Interviewer: This site on the target, a toxin, mixes exposed hydrocarbon with charged side chains and backbone groups, so a nanobody must cover greasy surface without stranding polar atoms.

The target sequence is: MKFRFDVTKNSKLIEERGISFEQIIDAIEHGNVLATEIHHNIARYPNQYVFHIEIKNEVYSVPFVIEENGKTFFLKTIFPSRKARKKFLEKQNPGFDFSKPGLE

The starting nanobody is: QLQLVESGGGLVQAGGSMRLSCAASGTINYYNFGWHRQAPGKQRELVARIAGSVTNYDDSVKGRFTISRDNTKNTVYLQMNSLKVEDTAVYYCAARDALLGAITGGYAYWGQGTQVTVSS

Structure prediction before any mutation:
């Protein structure tokens, strides 16, 4: 499993948002992926997915694409997400449906 | 391919406690887990799940069951307290790929199950 990202984008994320792709990758490797979803705007972003990652009680959403080898994830950006936090980090909420086994 | 083996089931009196274990054949860091159960004549139902530090429970077991994981031992646990006769079922440990779960659908890897019988 390999992760790639744009170094210039990473520097901008660190400066503007205080979060890096390295921190995201470390969280993934330690099992802190709360969920993975298909991108909501399939028409504009086909074949994009979103990781929802827990770091220090915050939730970050990380859009990514799977490269042609099927084994490399290219991370596009990182943004904090109150919606994802409510859905996946906070306790039982309307967004989690026990009748549907873990889809989305 | 990840293999899962449940253990710890058996006979217990109502009000009692029991701990189930789910041993995985390899690293569990990239997987989310759920304990499911199936009572006779009923559909299999998810009762507890764990993803990262987050746990979620079905209302029928909330406050009585606790799911946990130990990534260094590649093992997932279900602590069951205040057991009721209606908790009688075969309990299954199941895993889904945490990275690609939205693409592959629900839980893809299942153990053989362990019987839990709660007597009154």
């Amino acid at each position: 499993m390999k992760f790639r990202f744009d170094v210039t984008k990473n520097s901008k994320l660190i400066e503007e948002r205080g979060i890096s792709f390295e921190q995201i990758i470390d969280a993934i490797e330690h099992g802190n992926v709360l969920a993975t979803e298909i991108h909501h705007n399939i028409a504009r972003y086909p074949n994009q997915y979103v990781f929802h990652i827990e770091i220090k009680n915050e939730v970050y959403s990380v859009p990514f694409v799977i490269e042609e080898n099927g084994k490399t994830f290219f991370l596009k950006t990182i943004f904090p997400s109150r919606k994802a936090r409510k859905k996946f980090l906070e306790k039982q909420n309307p967004g989690f449906d026990f009748s549907k086994p873990g889809l989305e | 391919q990840l293999q899962l083996v449940e253990s710890g089931g058996g006979l217990v009196q109502a009000g009692g406690s029991m701990r189930l274990s789910c041993a995985a054949s390899g690293t569990i860091n990239y997987y989310n887990f759920g304990w499911h159960r199936q009572a006779p004549g009923k559909q299999r139902e998810l009762v507890a799940r764990i993803a990262g530090s987050v746990t979620n429970y079905d209302d029928s077991v909330k406050g009585r069951f606790t799911i946990s994981r130990d990534n260094t031992k590649n093992t997932v646990y279900l602590q069951m307290n205040s057991l009721k006769v209606e908790d009688t079922a075969v309990y299954y440990c199941a895993a889904r790929d945490a990275l690609l779960g939205a693409i592959t659908g629900g839980y893809a890897y299942w153990g053989q199950g362990t019987q839990v019988t709660v007597s009154s």

What do the outcomes rest on?

Designer: The structures are predicted, and every binding verdict is computed from their interfaces rather than measured. Each mutant is compared with the reference, the best design so far.

Interviewer: Explain what Y30H/A102R does to binding.

Designer: It impairs predicted binding. In the reference, binder Y30 in CDR1 rests against target I28, while A102 in CDR3 grazes target T36 and E37. The mutant cannot be placed reliably, and either mutation could be responsible.

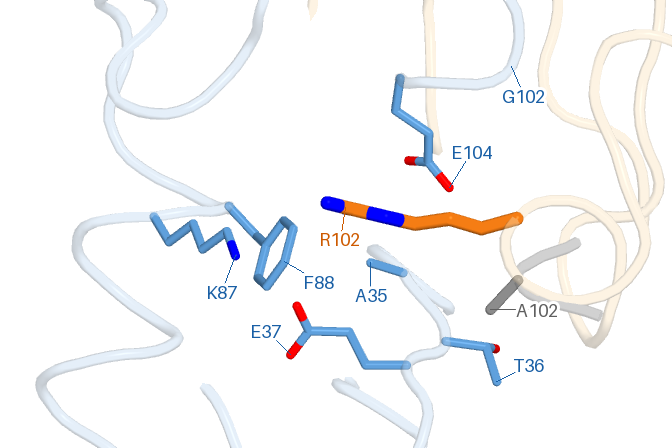
A102R is shown near target A35, T36 and E37, with the old side chain gray, the new one orange and target residues blue. Here and below, any dashes link polar atoms that lie close in one sampled model; the discussion ignores those that don't recur across predictions.

Interviewer: I need a binder at least as good as the reference. Does S53L clear that bar?

Designer: No, it is predicted to fall short. Binder S53 in CDR2 hydrogen-bonds to target E54 through both backbone and side chain. The mutant has no dependable pose, plausibly because leucine offers that carboxylate no polar side-chain partner.

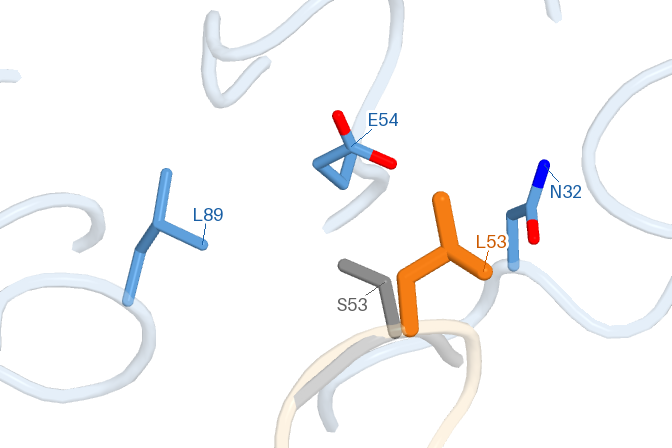
S53L is shown with target N32, E54 and L89.

Interviewer: Is Y57L/L99Y predicted to bind more strongly?

Designer: No, the prediction is weaker binding. Binder Y57 in CDR2 only brushes target F98, but L99 in CDR3 nestles among target M1, V33, F51 and F73. Tyrosine may be too large or polar there, though the uncertain pose and the second mutation leave that open.

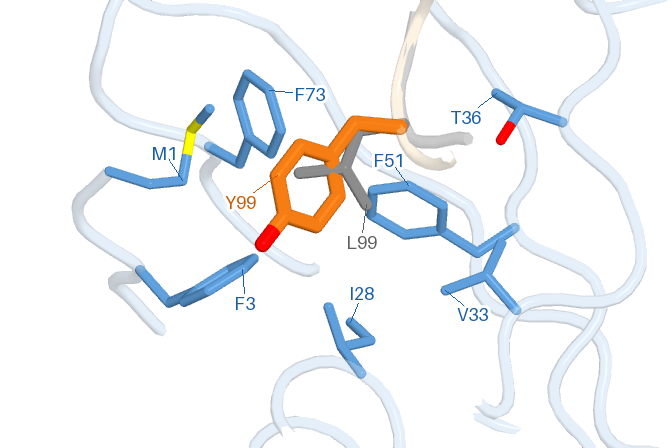
L99Y is shown among target M1, V33, F51 and F73.

Interviewer: What does N32L/D58V do?

Designer: It leaves predicted binding about unchanged. Binder position 32 in CDR1 stays at the fringe of target V33, and valine at 58 in CDR2 meets target F98 as aspartate does. Binder R49 moves from target F96 to F98, and S53 loses its backbone bond to target E54. Ties are not carried forward.

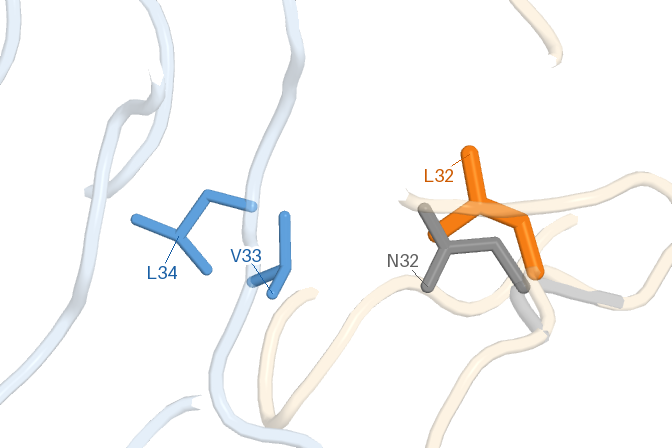
N32L is shown beside target V33 and L34.

Interviewer: Does I103L at least equal the reference?

Designer: Yes, it matches it in the prediction. Binder I103 in CDR3 touches target Y49, and leucine also reaches target T36 and E37. Binder L100 picks up target F64, while A51 loses target L34. A broader footprint need not mean a better interface.

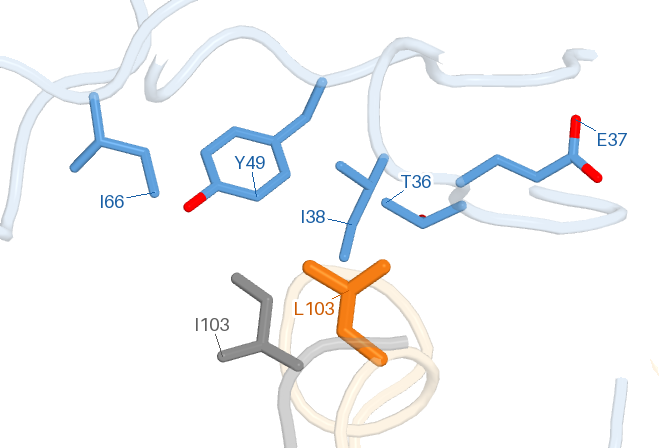
I103L is shown with target T36, E37 and Y49.

Interviewer: Is N29K expected to bind more tightly?

Designer: No, it is expected to bind more weakly. Binder N29 in CDR1 hydrogen-bonds to the backbone of target E29, and with lysine no convincing pose emerges. A short amide probably fits that backbone better than a long, flexible cation, despite the nearby acid.

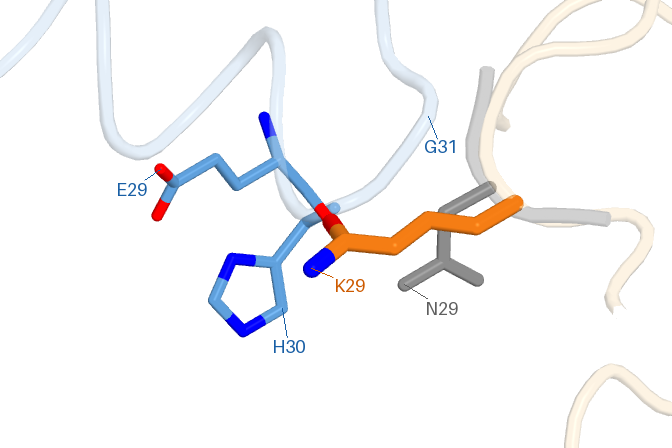
N29K is shown beside target E29, H30 and G31.

Interviewer: Explain the effect of G52S/A98Y.

Designer: Modelled binding stays about the same. In CDR2, serine turns glycine's glancing contacts into hydrogen bonds with target N32 and E54 and packing against N32 and L34. In CDR3, tyrosine keeps alanine's contacts with target V33 and T36. Binder Y30 gains target M1, but L99 loses its backbone bond to target T36 and L100 leaves target F73, perhaps cancelling the gains.

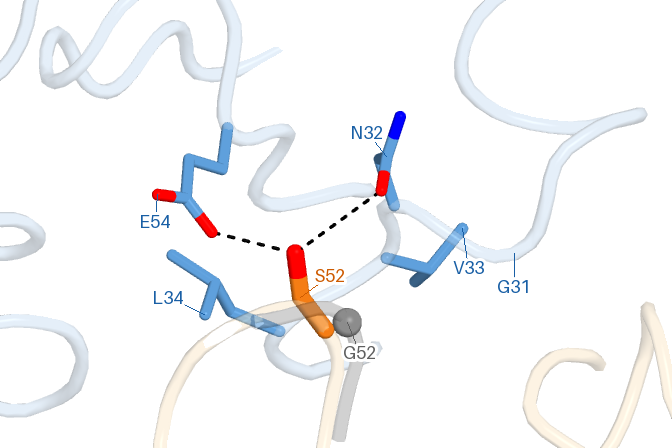
G52S is shown with target N32, L34 and E54.

Interviewer: Does S53R/Y57R meet the bar?

Designer: Yes, it is predicted to match the reference. Binder R53 replaces serine's hydrogen bonds with a salt bridge to target E54, while position 57 gives up its faint contact with target F98. Alongside S53L, this suggests that polar pairing matters more than size at 53.

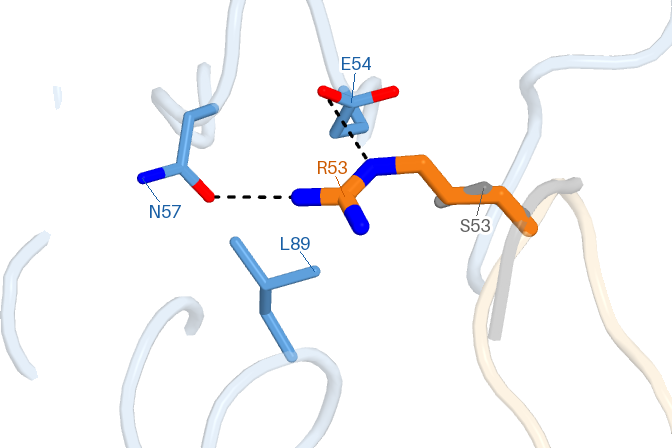
S53R is shown with target E54, N57 and L89.

Interviewer: Is D58F predicted to be stronger?

Designer: No, its predicted binding is comparable. Binder D58 lies against target F98, but phenylalanine finds no lasting contact, so no aromatic pairing appears. Binder N56 gains contact with target Q92.

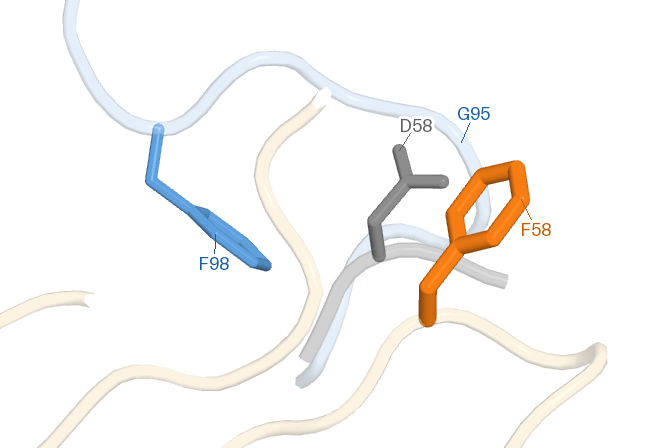
D58F is shown near target G95 and F98.

Interviewer: What does Y30R/G105M do to binding?

Designer: It greatly impairs predicted binding. The mutant removes the binder ring that covers target I28 and enlarges a CDR3 glycine that skims target L103. Lost packing or a strained loop could be to blame, but there is no trustworthy pose to tell them apart.

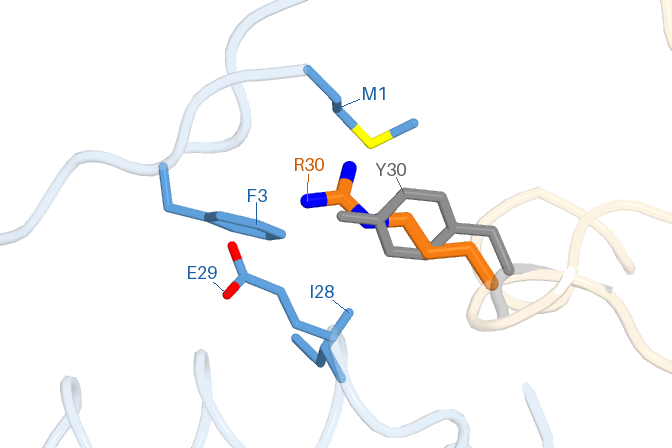
Y30R is shown with target M1, F3, I28 and E29.

Interviewer: Is A98E at least as good as the reference?

Designer: Yes, the two are computed to be about level. Glutamate keeps alanine's contacts, adds hydrogen bonds to target T36 and touches target A35. However, the binder shifts and its L99 loses the backbone bond to target T36, so the additions may merely compensate.

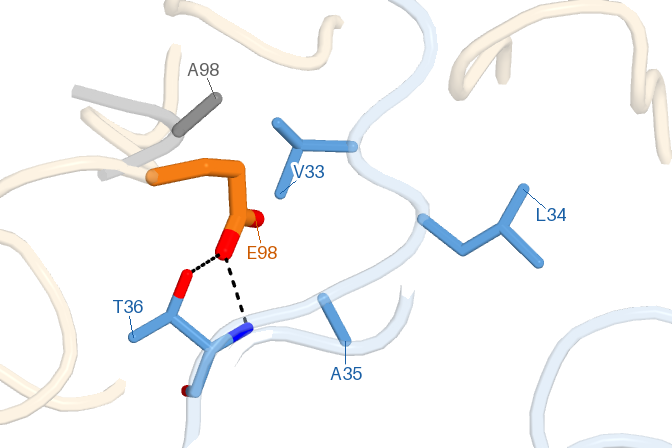
A98E is shown along target V33, L34, A35 and T36.

Interviewer: Is L100R predicted to bind more strongly?

Designer: Yes, it is predicted to be stronger, and it becomes the reference. In CDR3, arginine preserves leucine's packing against target F73 and adds a hydrogen bond to the backbone of target G70. Its hydrocarbon stem likely stands in for leucine while its tip reaches a carbonyl. Binder N56 also gains target Q92 and P94, and A102 settles against target T36, although L99 loses its bond there.

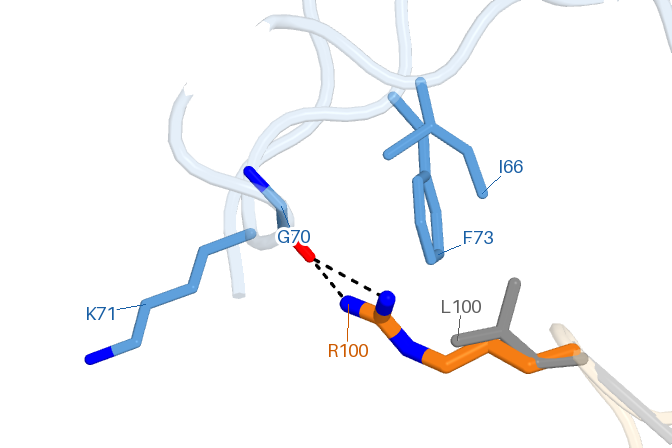
L100R is shown with target I66, G70, K71 and F73.

Interviewer: Explain what G101S does on that background.

Designer: Predicted binding is essentially unchanged, so glycine stays. Binder G101 in CDR3 has no consistent partner, and serine only grazes target T36, apparently too little to matter.

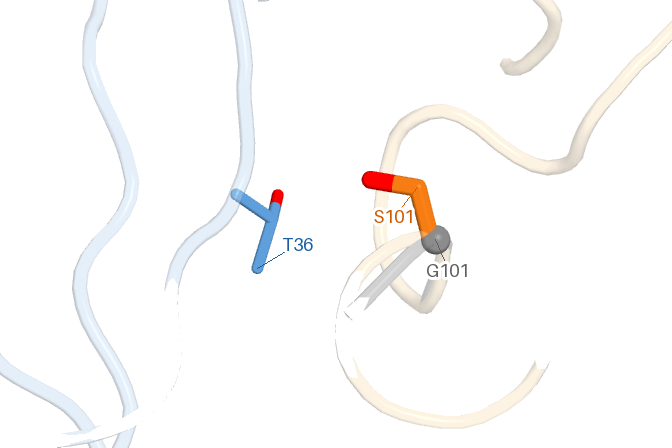
G101S is shown near target T36.

Interviewer: Does R96E/A102P clear the bar?

Designer: Yes, it is predicted to surpass the reference, and both CDR3 mutations are kept. Proline extends alanine's contact with target T36 and E37 to I38 and Y49, and may stiffen the loop. Binder R96 has no stable contact, while glutamate just reaches target G102 and L103. Binder N32 gains a bond to the backbone of target V33, as N56 loses its bond to target Q92 and its contact with P94. Neither mutation is tested alone, so the credit cannot be divided.

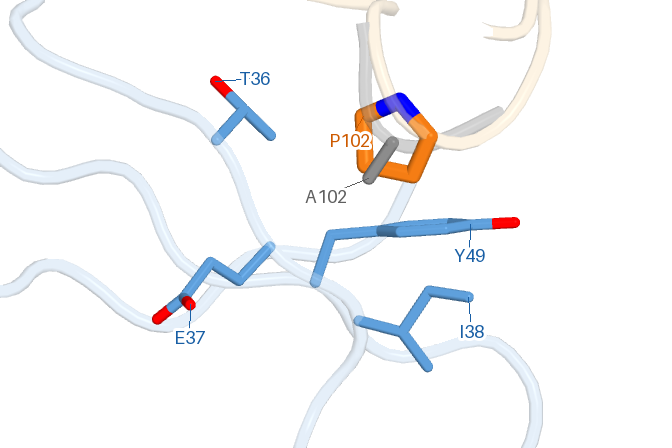
A102P is shown with target T36, E37, I38 and Y49.

Interviewer: Is N29H/L99R expected to bind more strongly?

Designer: No, far more weakly in the prediction, with no reliable placement. It replaces both the binder amide that bonds to target E29 and the leucine seated among target M1, I28, V33, F51 and F73. Burying a charge there is probably costly, though histidine may contribute.

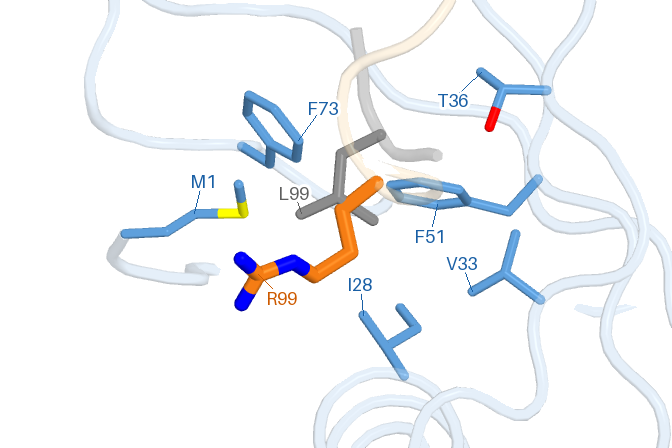
L99R is shown among target M1, I28, V33, F51 and F73.

Interviewer: What does R49V/P102L do?

Designer: It sharply impairs modelled binding. Binder R49 in CDR2 lies against target F96, whereas valine meets target P94 and F98. Leucine at 102 keeps proline's other contacts but loses target Y49. The pose shifts, framework L46 parts from target F96 and F98, and binder N32 loses its bond to target V33. Either mutation might drive this rearrangement.

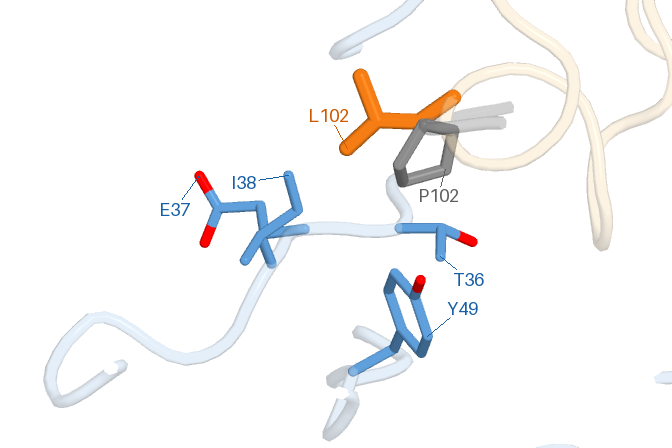
P102L is shown with target T36, E37, I38 and Y49.

Interviewer: Which design comes out best overall?

Designer: The one carrying R96E/L100R/A102P. Its predicted binding is far better than that of the starting nanobody, with moderate confidence in the modelled interface.

Its sequence is: QLQLVESGGGLVQAGGSMRLSCAASGTINYYNFGWHRQAPGKQRELVARIAGSVTNYDDSVKGRFTISRDNTKNTVYLQMNSLKVEDTAVYYCAAEDALRGPITGGYAYWGQGTQVTVSS

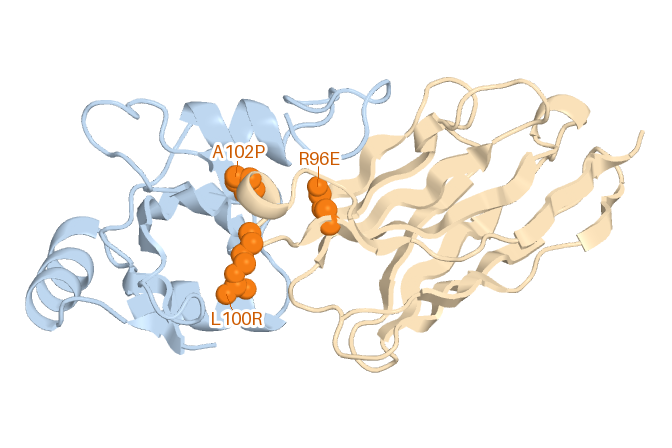
The final complex is shown with the target pale blue, the binder pale orange and the side chains of R96E/L100R/A102P as orange spheres.

Interviewer: What does this target want from a binder?

Designer: In CDR3, the predictions favor leucine at 99 for the hydrophobic patch around target F51 and F73, and arginine at 100 to cover target F73 while reaching the backbone of G70. They also favor proline at 102, against target I38 and Y49, together with glutamate at 96.

In the other loops, they favor a short amide at 29 for the backbone of target E29, tyrosine at 30 over target I28, and serine or arginine at 53 for target E54. Binder L46 and R49 appear worth keeping at the aromatic patch of target F96 and F98.

They disfavor lysine at binder position 29 and leucine at 53. Replacing Y30, L99, R49 or P102 also looks risky, though that evidence comes from paired mutations. Added contacts at 52, 98 or 103 bring no clear predicted gain, and each comes with a loss elsewhere.